Interviewer: The starting design is a 120-residue nanobody: EVQLVESGGGLVQPGRSLTLSCAASGFPVSKRAMGWYRQAPGKQRELVAAIWLVIIKYIDSVRGRFTISRDNAKNSIYLQMNSLRPEDTALYYCARLNFSFNNPDAVKYWGQGTQVTVSS

Its target is a bacterial YgjP-like metallopeptidase domain-containing protein: MTEPDRKRAFKDRVHHWSEKLGVDVVWLGVRPMRNKWASCSTNGYLNFSTDLLGLRQELWDYVIVHELLHFFIPNHGKLWKSLMRAHLGEYEAHEIELKKIVHDFALQQSRQR

Computed backbone of the complex, before any changes:
């Protein structure tokens, strides 16, 4: 699968989740980002890192649902966790894996200096 | 075409109850964040209650007195208003929310409003 094909598949996955969760995304971008997977503005603008494109769909789903729930839930309390589990099942392993990937990227950038 | 049509407003004495209805067309209410806003004379519109997925939110002044609900078969939302007070007097709007409970700029569609007046 080429990078343009992966980008299209990722955006389709974002729209899938936005429809399922009933969240309207004003603008959706996939662009290079330093040391983070996603960001959301207070104006409904949603950006995801191109670094996600090489990862498997379960990791995509974690990042997407994490960000979309924050449209209405500002913290990681019991409600946020309950909705994450309802839609993703055991999501905590994916969270740990993604943190390790970010850490490994930071180490590689540090060595290249 | 999206439409939101409110009904059920009226003049009532303090302590009495009203039920507001909002019939939606053009989208299923079960799949979107929906809410009730109100605007008292000389005030800005404020959120009253919202429903999204399994989440229900109320402002503090109505908690315990007002109940938002959804009927997917009738594609409608409701606001049951009990123990009404004069300060509940306002024009009540049905709304479909885009991306936040607390920002009226996040409302994607507004209804026309239904007047609720609570007076002795």
């Amino acid at each position: 699968m080429t990078e343009p094909d992966r980008k299209r598949a990722f955006k389709d996955r974002v729209h899938h989740w936005s429809e399922k969760l009933g969240v309207d995304v004003v603008w959706l971008g996939v662009r290079p980002m330093r040391n983070k997977w996603a960001s959301c503005s207070t104006n409904g603008y949603l950006n995801f890192s191109t670094d996600l494109l090489g990862l498997r769909q379960e990791l995509w789903d974690y990042v997407i649902v994490h960000e979309l729930l924050h449209f209405f839930i500002p913290n990681h309390g019991k409600l946020w966790k309950s909705l994450m589990r309802a839609h993703l099942g055991e999501y905590e392993a994916h969270e740990i894996e993604l943190k390790k990937i970010v850490h490994d990227f930071a180490l590689q950038q540090s060595r290249q200096r | 075409e999206v439409q939101l049509v409110e009904s059920g407003g009226g003049l009532v004495q303090p302590g009495r109850s009203l039920t507001l209805s909002c019939a939606a067309s053009g989208f299923p209410v079960s799949k979107r964040a929906m809410g009730w806003y109100r605007q008292a004379p000389g005030k800005q519109r404020e959120l009253v209650a919202a429903i999204w997925l399994v989440i229900i939110k109320y402002i503090d002044s109505v908690r315990g007195r007002f109940t938002i609900s959804r009927d997917n078969a009738k594609n409608s939302i409701y606001l049951q208003m009990n123990s009404l007070r004069p300060e509940d007097t306002a024009l009540y709007y049905c709304a479909r929310l885009n991306f936040s409970f607390n920002n009226p700029d996040a409302v994607k569609y507004w209804g026309q409003g239904t007047q609720v007046t609570v007076s002795s």

How does the nanobody sit?

Designer: Its Ala33, Trp52, Ile55 and Phe101 cover a hydrophobic patch around the target's Phe72 and Ile73, while its Phe99 lies against target residues including Val26 and Phe71. Its Arg32, Arg96 and Lys108 form salt bridges with the target's Asp24. Numbering is sequential along each chain, not an antibody scheme. All structures and effects of changes are inferred from computer predictions, not measured.

Interviewer: Would you keep or drop Ser100 to Thr?

Designer: Drop it; predicted binding suffers. This CDR3 serine only grazes the target's Phe71 and Phe72, yet threonine leaves no reliable pose. Its branched side chain may distort the loop.

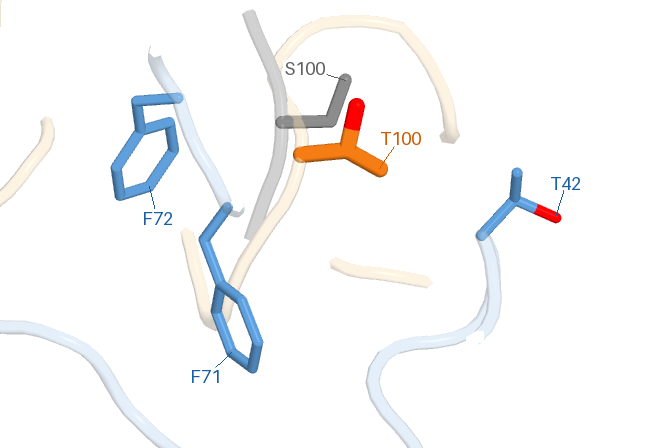
Ser100 to Thr, with the old side chain gray, the new one orange, and the target's Thr42, Phe71 and Phe72 blue. In every panel, a dashed line is a polar contact in that particular model; only those that persist from model to model count as bonds in the text.

Interviewer: Is Asn98 to Gly tolerated?

Designer: Yes, with predicted affinity about unchanged. This CDR3 position loses its backbone hydrogen bond with the target's Asp24, and the nanobody shifts. New hydrogen bonds to the target's Gly22 and Phe72 may compensate. The parent sequence keeps asparagine.

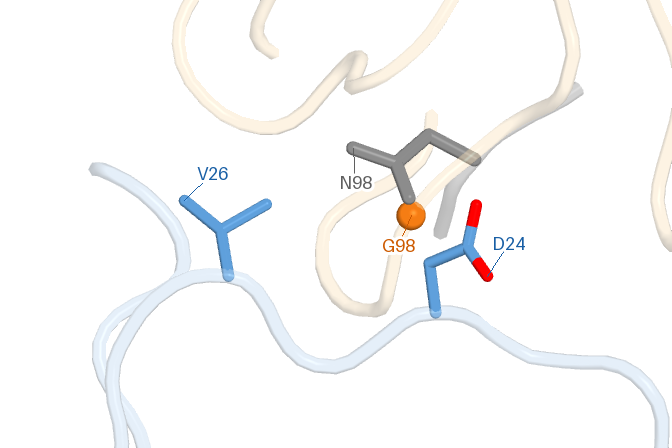
Asn98 to Gly beside the target's Asp24 and Val26.

Interviewer: Up, down or flat: how does Ala33 to Tyr affect binding?

Designer: Sharply down, in the prediction. The CDR1 alanine rests against the target's Phe72, and tyrosine cannot be modelled in a convincing complex. There is probably no room for a ring.

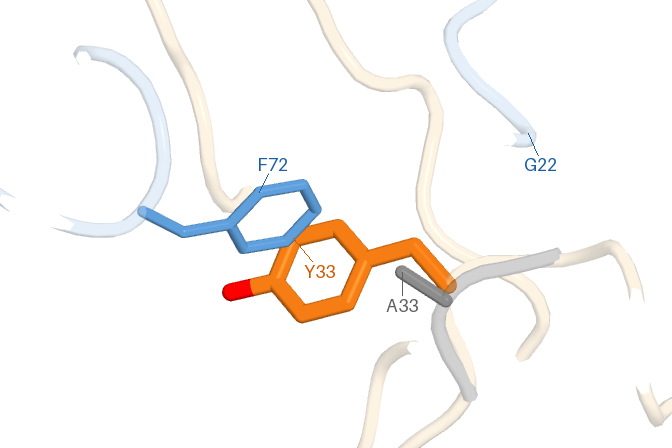
Ala33 to Tyr with the target's Gly22 and Phe72.

Interviewer: Is Arg32 to Lys predicted to give a better binder?

Designer: No, a comparable one, so arginine stays. Lysine keeps this CDR1 position's salt bridge to the target's Asp24 but loses its contacts with Glu19 and Gly22, suggesting those add little.

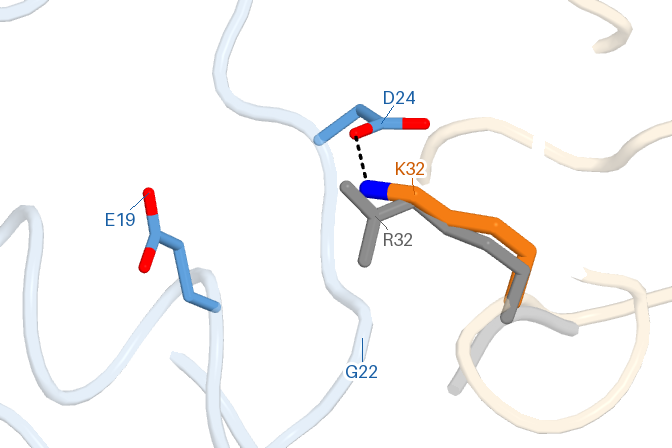
Arg32 to Lys near the target's Glu19, Gly22 and Asp24.

Interviewer: Would Leu97 to Asp make the binder better?

Designer: Probably not; the prediction is worse. This CDR3 leucine brushes the target's Asp24 and Phe72, and aspartate leaves the pose uncertain. A negative charge likely suits neither an acidic nor a hydrophobic neighbor.

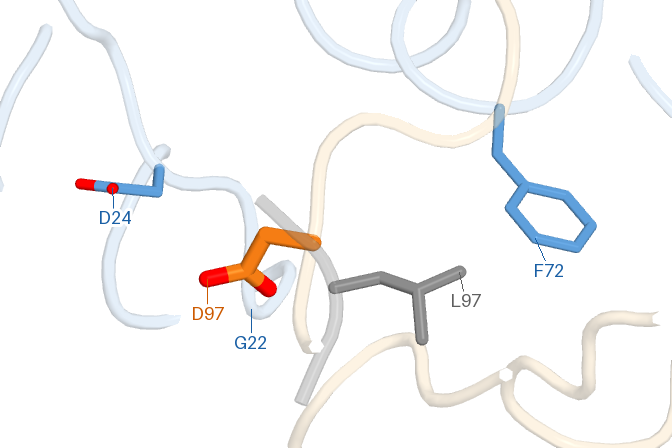
Leu97 to Asp with the target's Gly22, Asp24 and Phe72.

Interviewer: Is Phe99 to Tyr positive, negative or null for affinity?

Designer: Positive, as modelled, and it enters the parent sequence. The CDR3 ring still lies against the target's Val26, Asn43, Gly44 and Phe71, and gains a hydrogen bond to the Asn43 backbone, presumably through its hydroxyl. That seems to outweigh losing contact with the target's Thr42, and the salt bridge from the binder's Lys108.

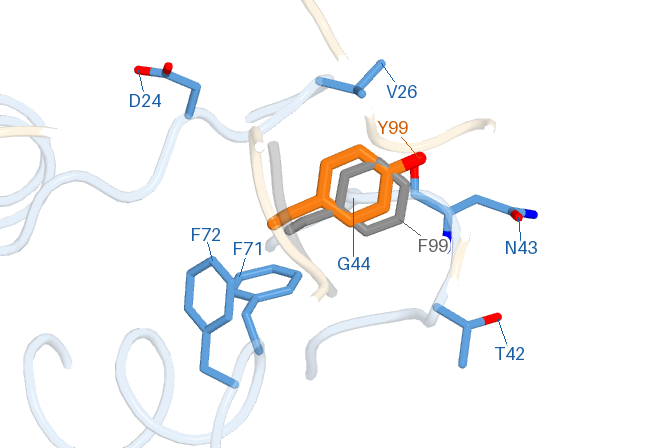
Phe99 to Tyr among target residues including Val26, Asn43, Gly44 and Phe71.

Interviewer: On that parent, would you keep or drop Asn98 to Gly?

Designer: Keep it; predicted binding improves. This time glycine retains the backbone hydrogen bond with the target's Asp24, and the binder's Tyr99 picks up the target's Thr42. Tyrosine may anchor the loop enough for flexibility to help, so a change can depend on its neighbors.

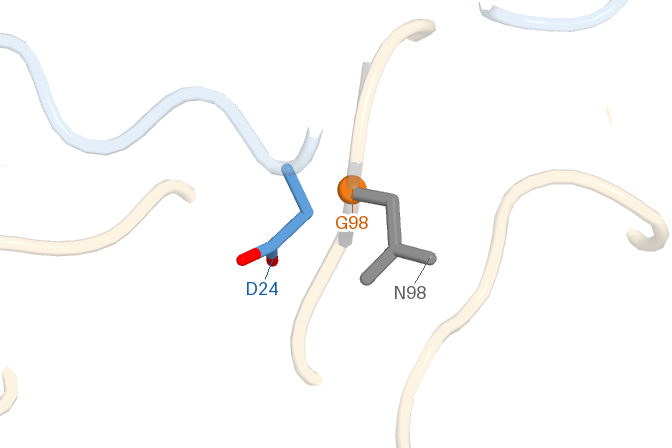
Asn98 to Gly beside the target's Asp24.

Interviewer: Is Gly98 to Arg tolerated without loss of affinity?

Designer: Yes, and predicted affinity even improves, so it is carried forward. Arginine keeps the backbone bond and adds a salt bridge to the target's Asp24, hydrogen bonds to its backbone at Asp24 and Val25, and packing against Asp24 and Val26. The binder's Arg32 and Arg96 give up their bridges to that aspartate, apparently a worthwhile trade.

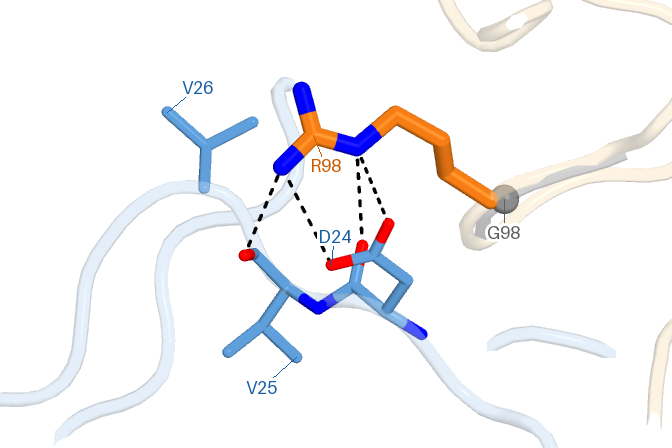
Gly98 to Arg with the target's Asp24, Val25 and Val26.

Interviewer: Does Ser100 to Met send binding up, down or leave it flat?

Designer: Far down, by prediction. Methionine packs against the target's Phe72 and makes a backbone hydrogen bond with Phe71, but the binder's Arg98 loses its backbone pairing with the target's Asp24. The loop may be pulled out of register.

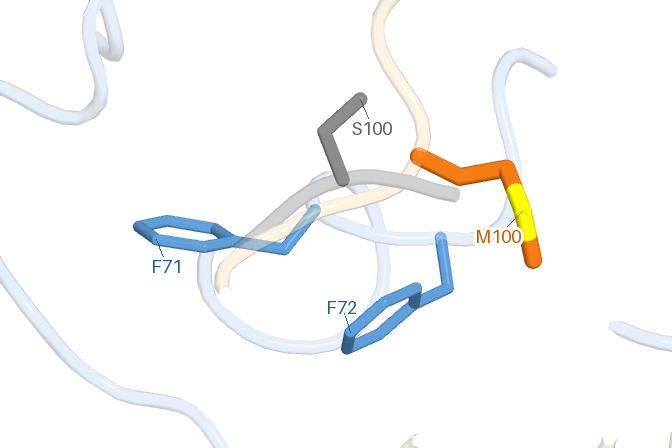
Ser100 to Met beside the target's Phe71 and Phe72.

Interviewer: Is the Phe101 to Tyr design the better binder?

Designer: No, it is predicted to be much worse. Either ring at this CDR3 position contacts the target's Phe72, but the binder's Arg98 loses its salt bridge and hydrogen bonds to the target's Asp24 and Val25. Accommodating the hydroxyl may disturb the loop.

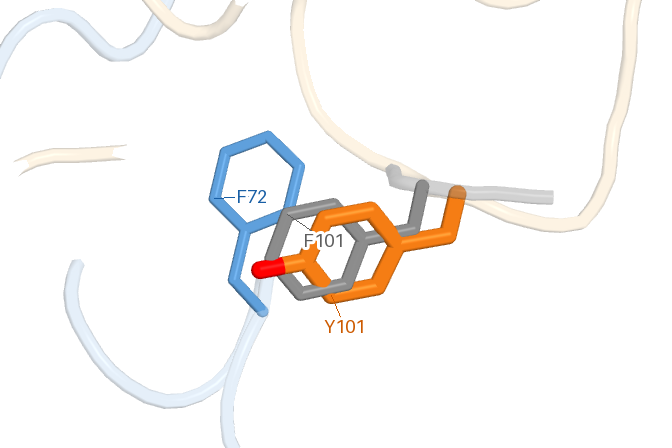
Phe101 to Tyr with the target's Phe72.

Interviewer: Would Arg96 to Asn help?

Designer: Probably not; modelled binding looks unchanged, and the parent sequence stays. This CDR3 arginine now only skims the target's Asp24, so little seems lost when asparagine makes no steady contact.

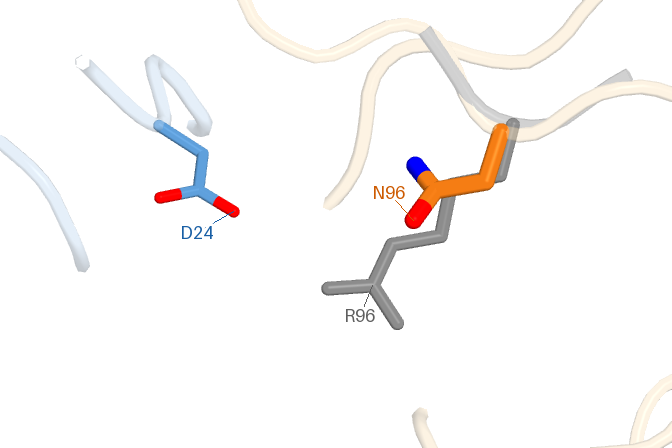
Arg96 to Asn near the target's Asp24.

Interviewer: How would you rate Ser100 to Asp for affinity?

Designer: Strongly negative, as computed. Like methionine, it bonds to the target's Phe71 backbone while the binder's Arg98 loses hydrogen bonding to the target's Asp24, here along with the salt bridge. Adding negative charge near an acidic site may also hurt.

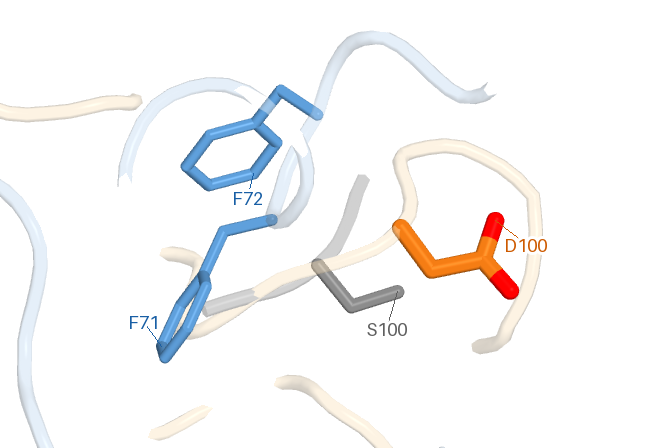
Ser100 to Asp beside the target's Phe71 and Phe72.

Interviewer: Keep or drop Lys108 to Leu?

Designer: Drop it; binding is expected to weaken. In the current parent sequence, this CDR3 lysine forms a salt bridge with the target's Asp24, which leucine cannot. The binder's Arg98 loses its bridge too, and the one Arg96 regains apparently doesn't compensate.

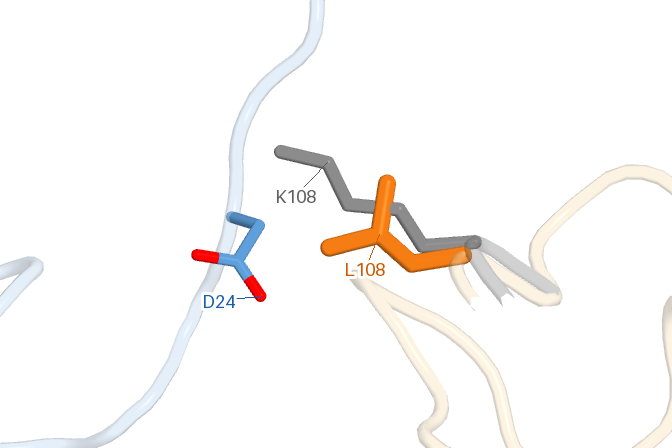
Lys108 to Leu near the target's Asp24.

Interviewer: Up, down or flat for Tyr99 to Gly?

Designer: Predicted binding goes steeply down. The ring's packing and its hydrogen bond to the target's Asn43 vanish, leaving glancing contact with Phe71 and Phe72. The binder's Arg98 also loses bonds, suggesting that tyrosine helps position it.

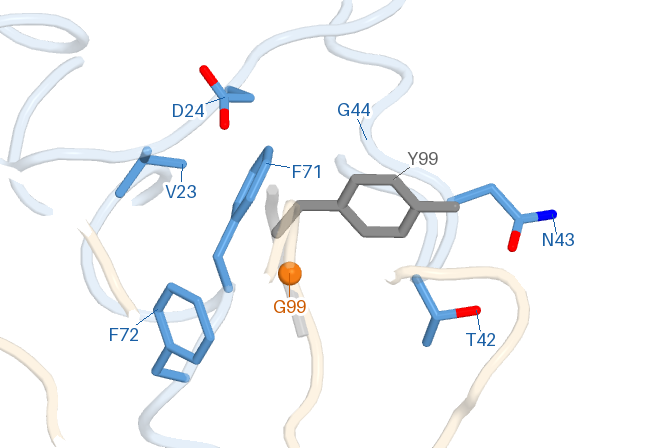
Tyr99 to Gly among target residues including Asn43, Gly44, Phe71 and Phe72.

Interviewer: Does Tyr99 to Arg give a better binder?

Designer: No, a far worse one in the prediction. Arginine reaches the target's Ser41 backbone and contacts Thr42 and Phe71, but abandons Val26, Asn43 and Gly44. The binder's Arg98 again loses contacts. Length seems no substitute for an aromatic ring.

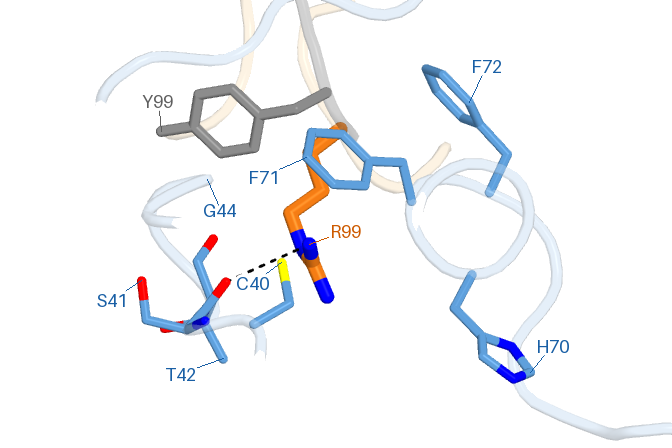
Tyr99 to Arg among target residues including Ser41, Thr42 and Phe71.

Interviewer: Would Ser100 to Gly improve things?

Designer: Probably not; computed binding is worse. Again a backbone bond forms with the target's Phe71 as the binder's Arg98 loses bonds to the target's Asp24. Since glycine is smaller, bulk alone can't explain this position. Serine may favor the loop shape that places the arginine.

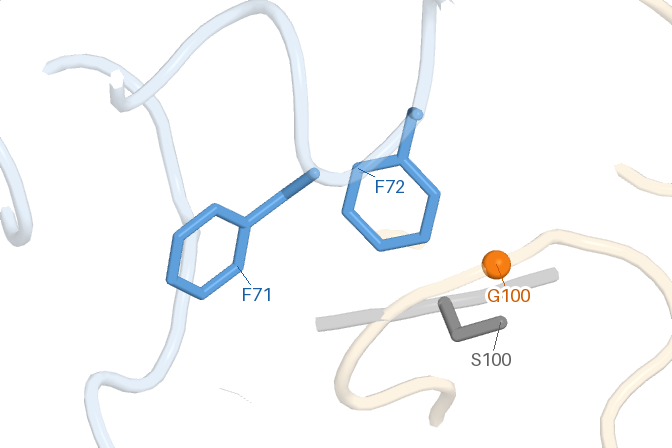
Ser100 to Gly beside the target's Phe71 and Phe72.

Interviewer: Is Trp52 to Thr positive, negative or null?

Designer: Very negative for predicted affinity. This CDR2 tryptophan spans the target's Val23, Leu69, Phe72 and Ile73 and hydrogen bonds to its Leu21 backbone. Threonine yields no dependable pose, probably because it is too small to cover that surface.

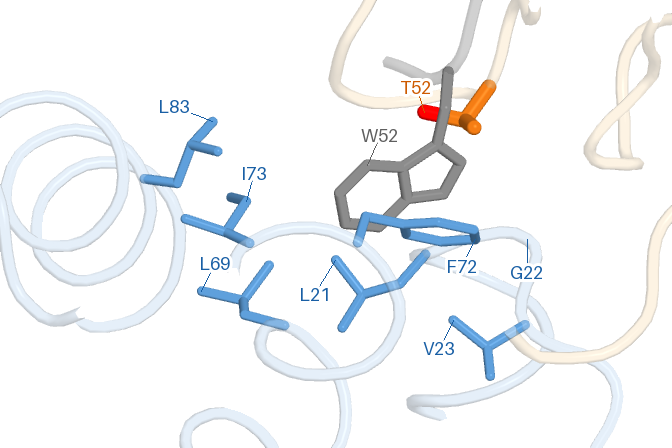
Trp52 to Thr among target residues including Leu21, Val23, Leu69, Phe72 and Ile73.

Interviewer: Would you keep or drop Arg98 to His?

Designer: Drop it; predicted binding suffers badly. Histidine keeps hydrogen bonds to the target's Asp24 but loses the salt bridge and the contacts with Val25 and Val26, as might be expected of a shorter, mostly neutral side chain. The binder's Tyr99 also loses its hydrogen bond.

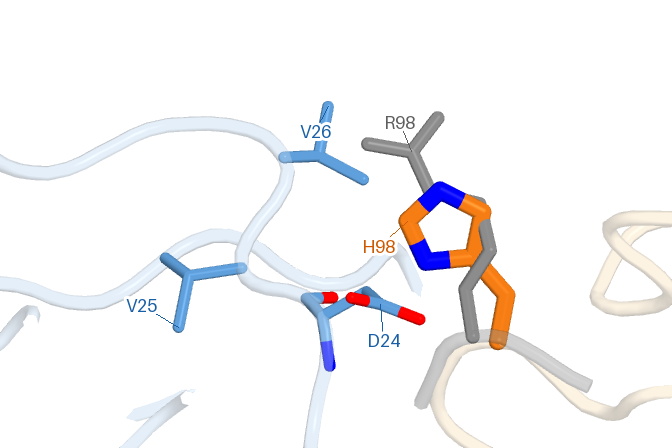
Arg98 to His with the target's Asp24, Val25 and Val26.

Interviewer: Which design ranks best overall?

Designer: The one carrying Phe99 to Tyr and Asn98 to Arg, reached through glycine. It has a confidently modelled interface and is predicted to bind far better than the start: EVQLVESGGGLVQPGRSLTLSCAASGFPVSKRAMGWYRQAPGKQRELVAAIWLVIIKYIDSVRGRFTISRDNAKNSIYLQMNSLRPEDTALYYCARLRYSFNNPDAVKYWGQGTQVTVSS

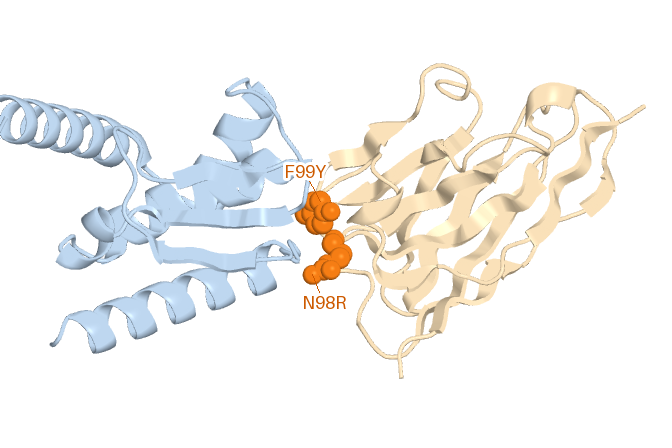
The whole final complex, with the target pale blue, the binder pale orange, and its Arg98 and Tyr99 side chains as orange spheres.

Interviewer: What does this target want from a binder?

Designer: The predictions favor a long, positive Arg98 against the target's Asp24 to Val26, supported by Lys108, and an aromatic Tyr99 that can hydrogen bond to the target's Asn43 backbone. On the hydrophobic patch, they favor the binder's large Trp52, small Ala33 and nonpolar Phe101, with Leu53 and Ile55 packing alongside. Binder positions 32 and 96 tolerate the replacements tried.

They argue against replacing the binder's Ser100, putting an acid at 97, enlarging 33, adding a hydroxyl at 101, or removing the rings at 52 and 99. New contacts do not appear to pay when they loosen Arg98's hold on the target.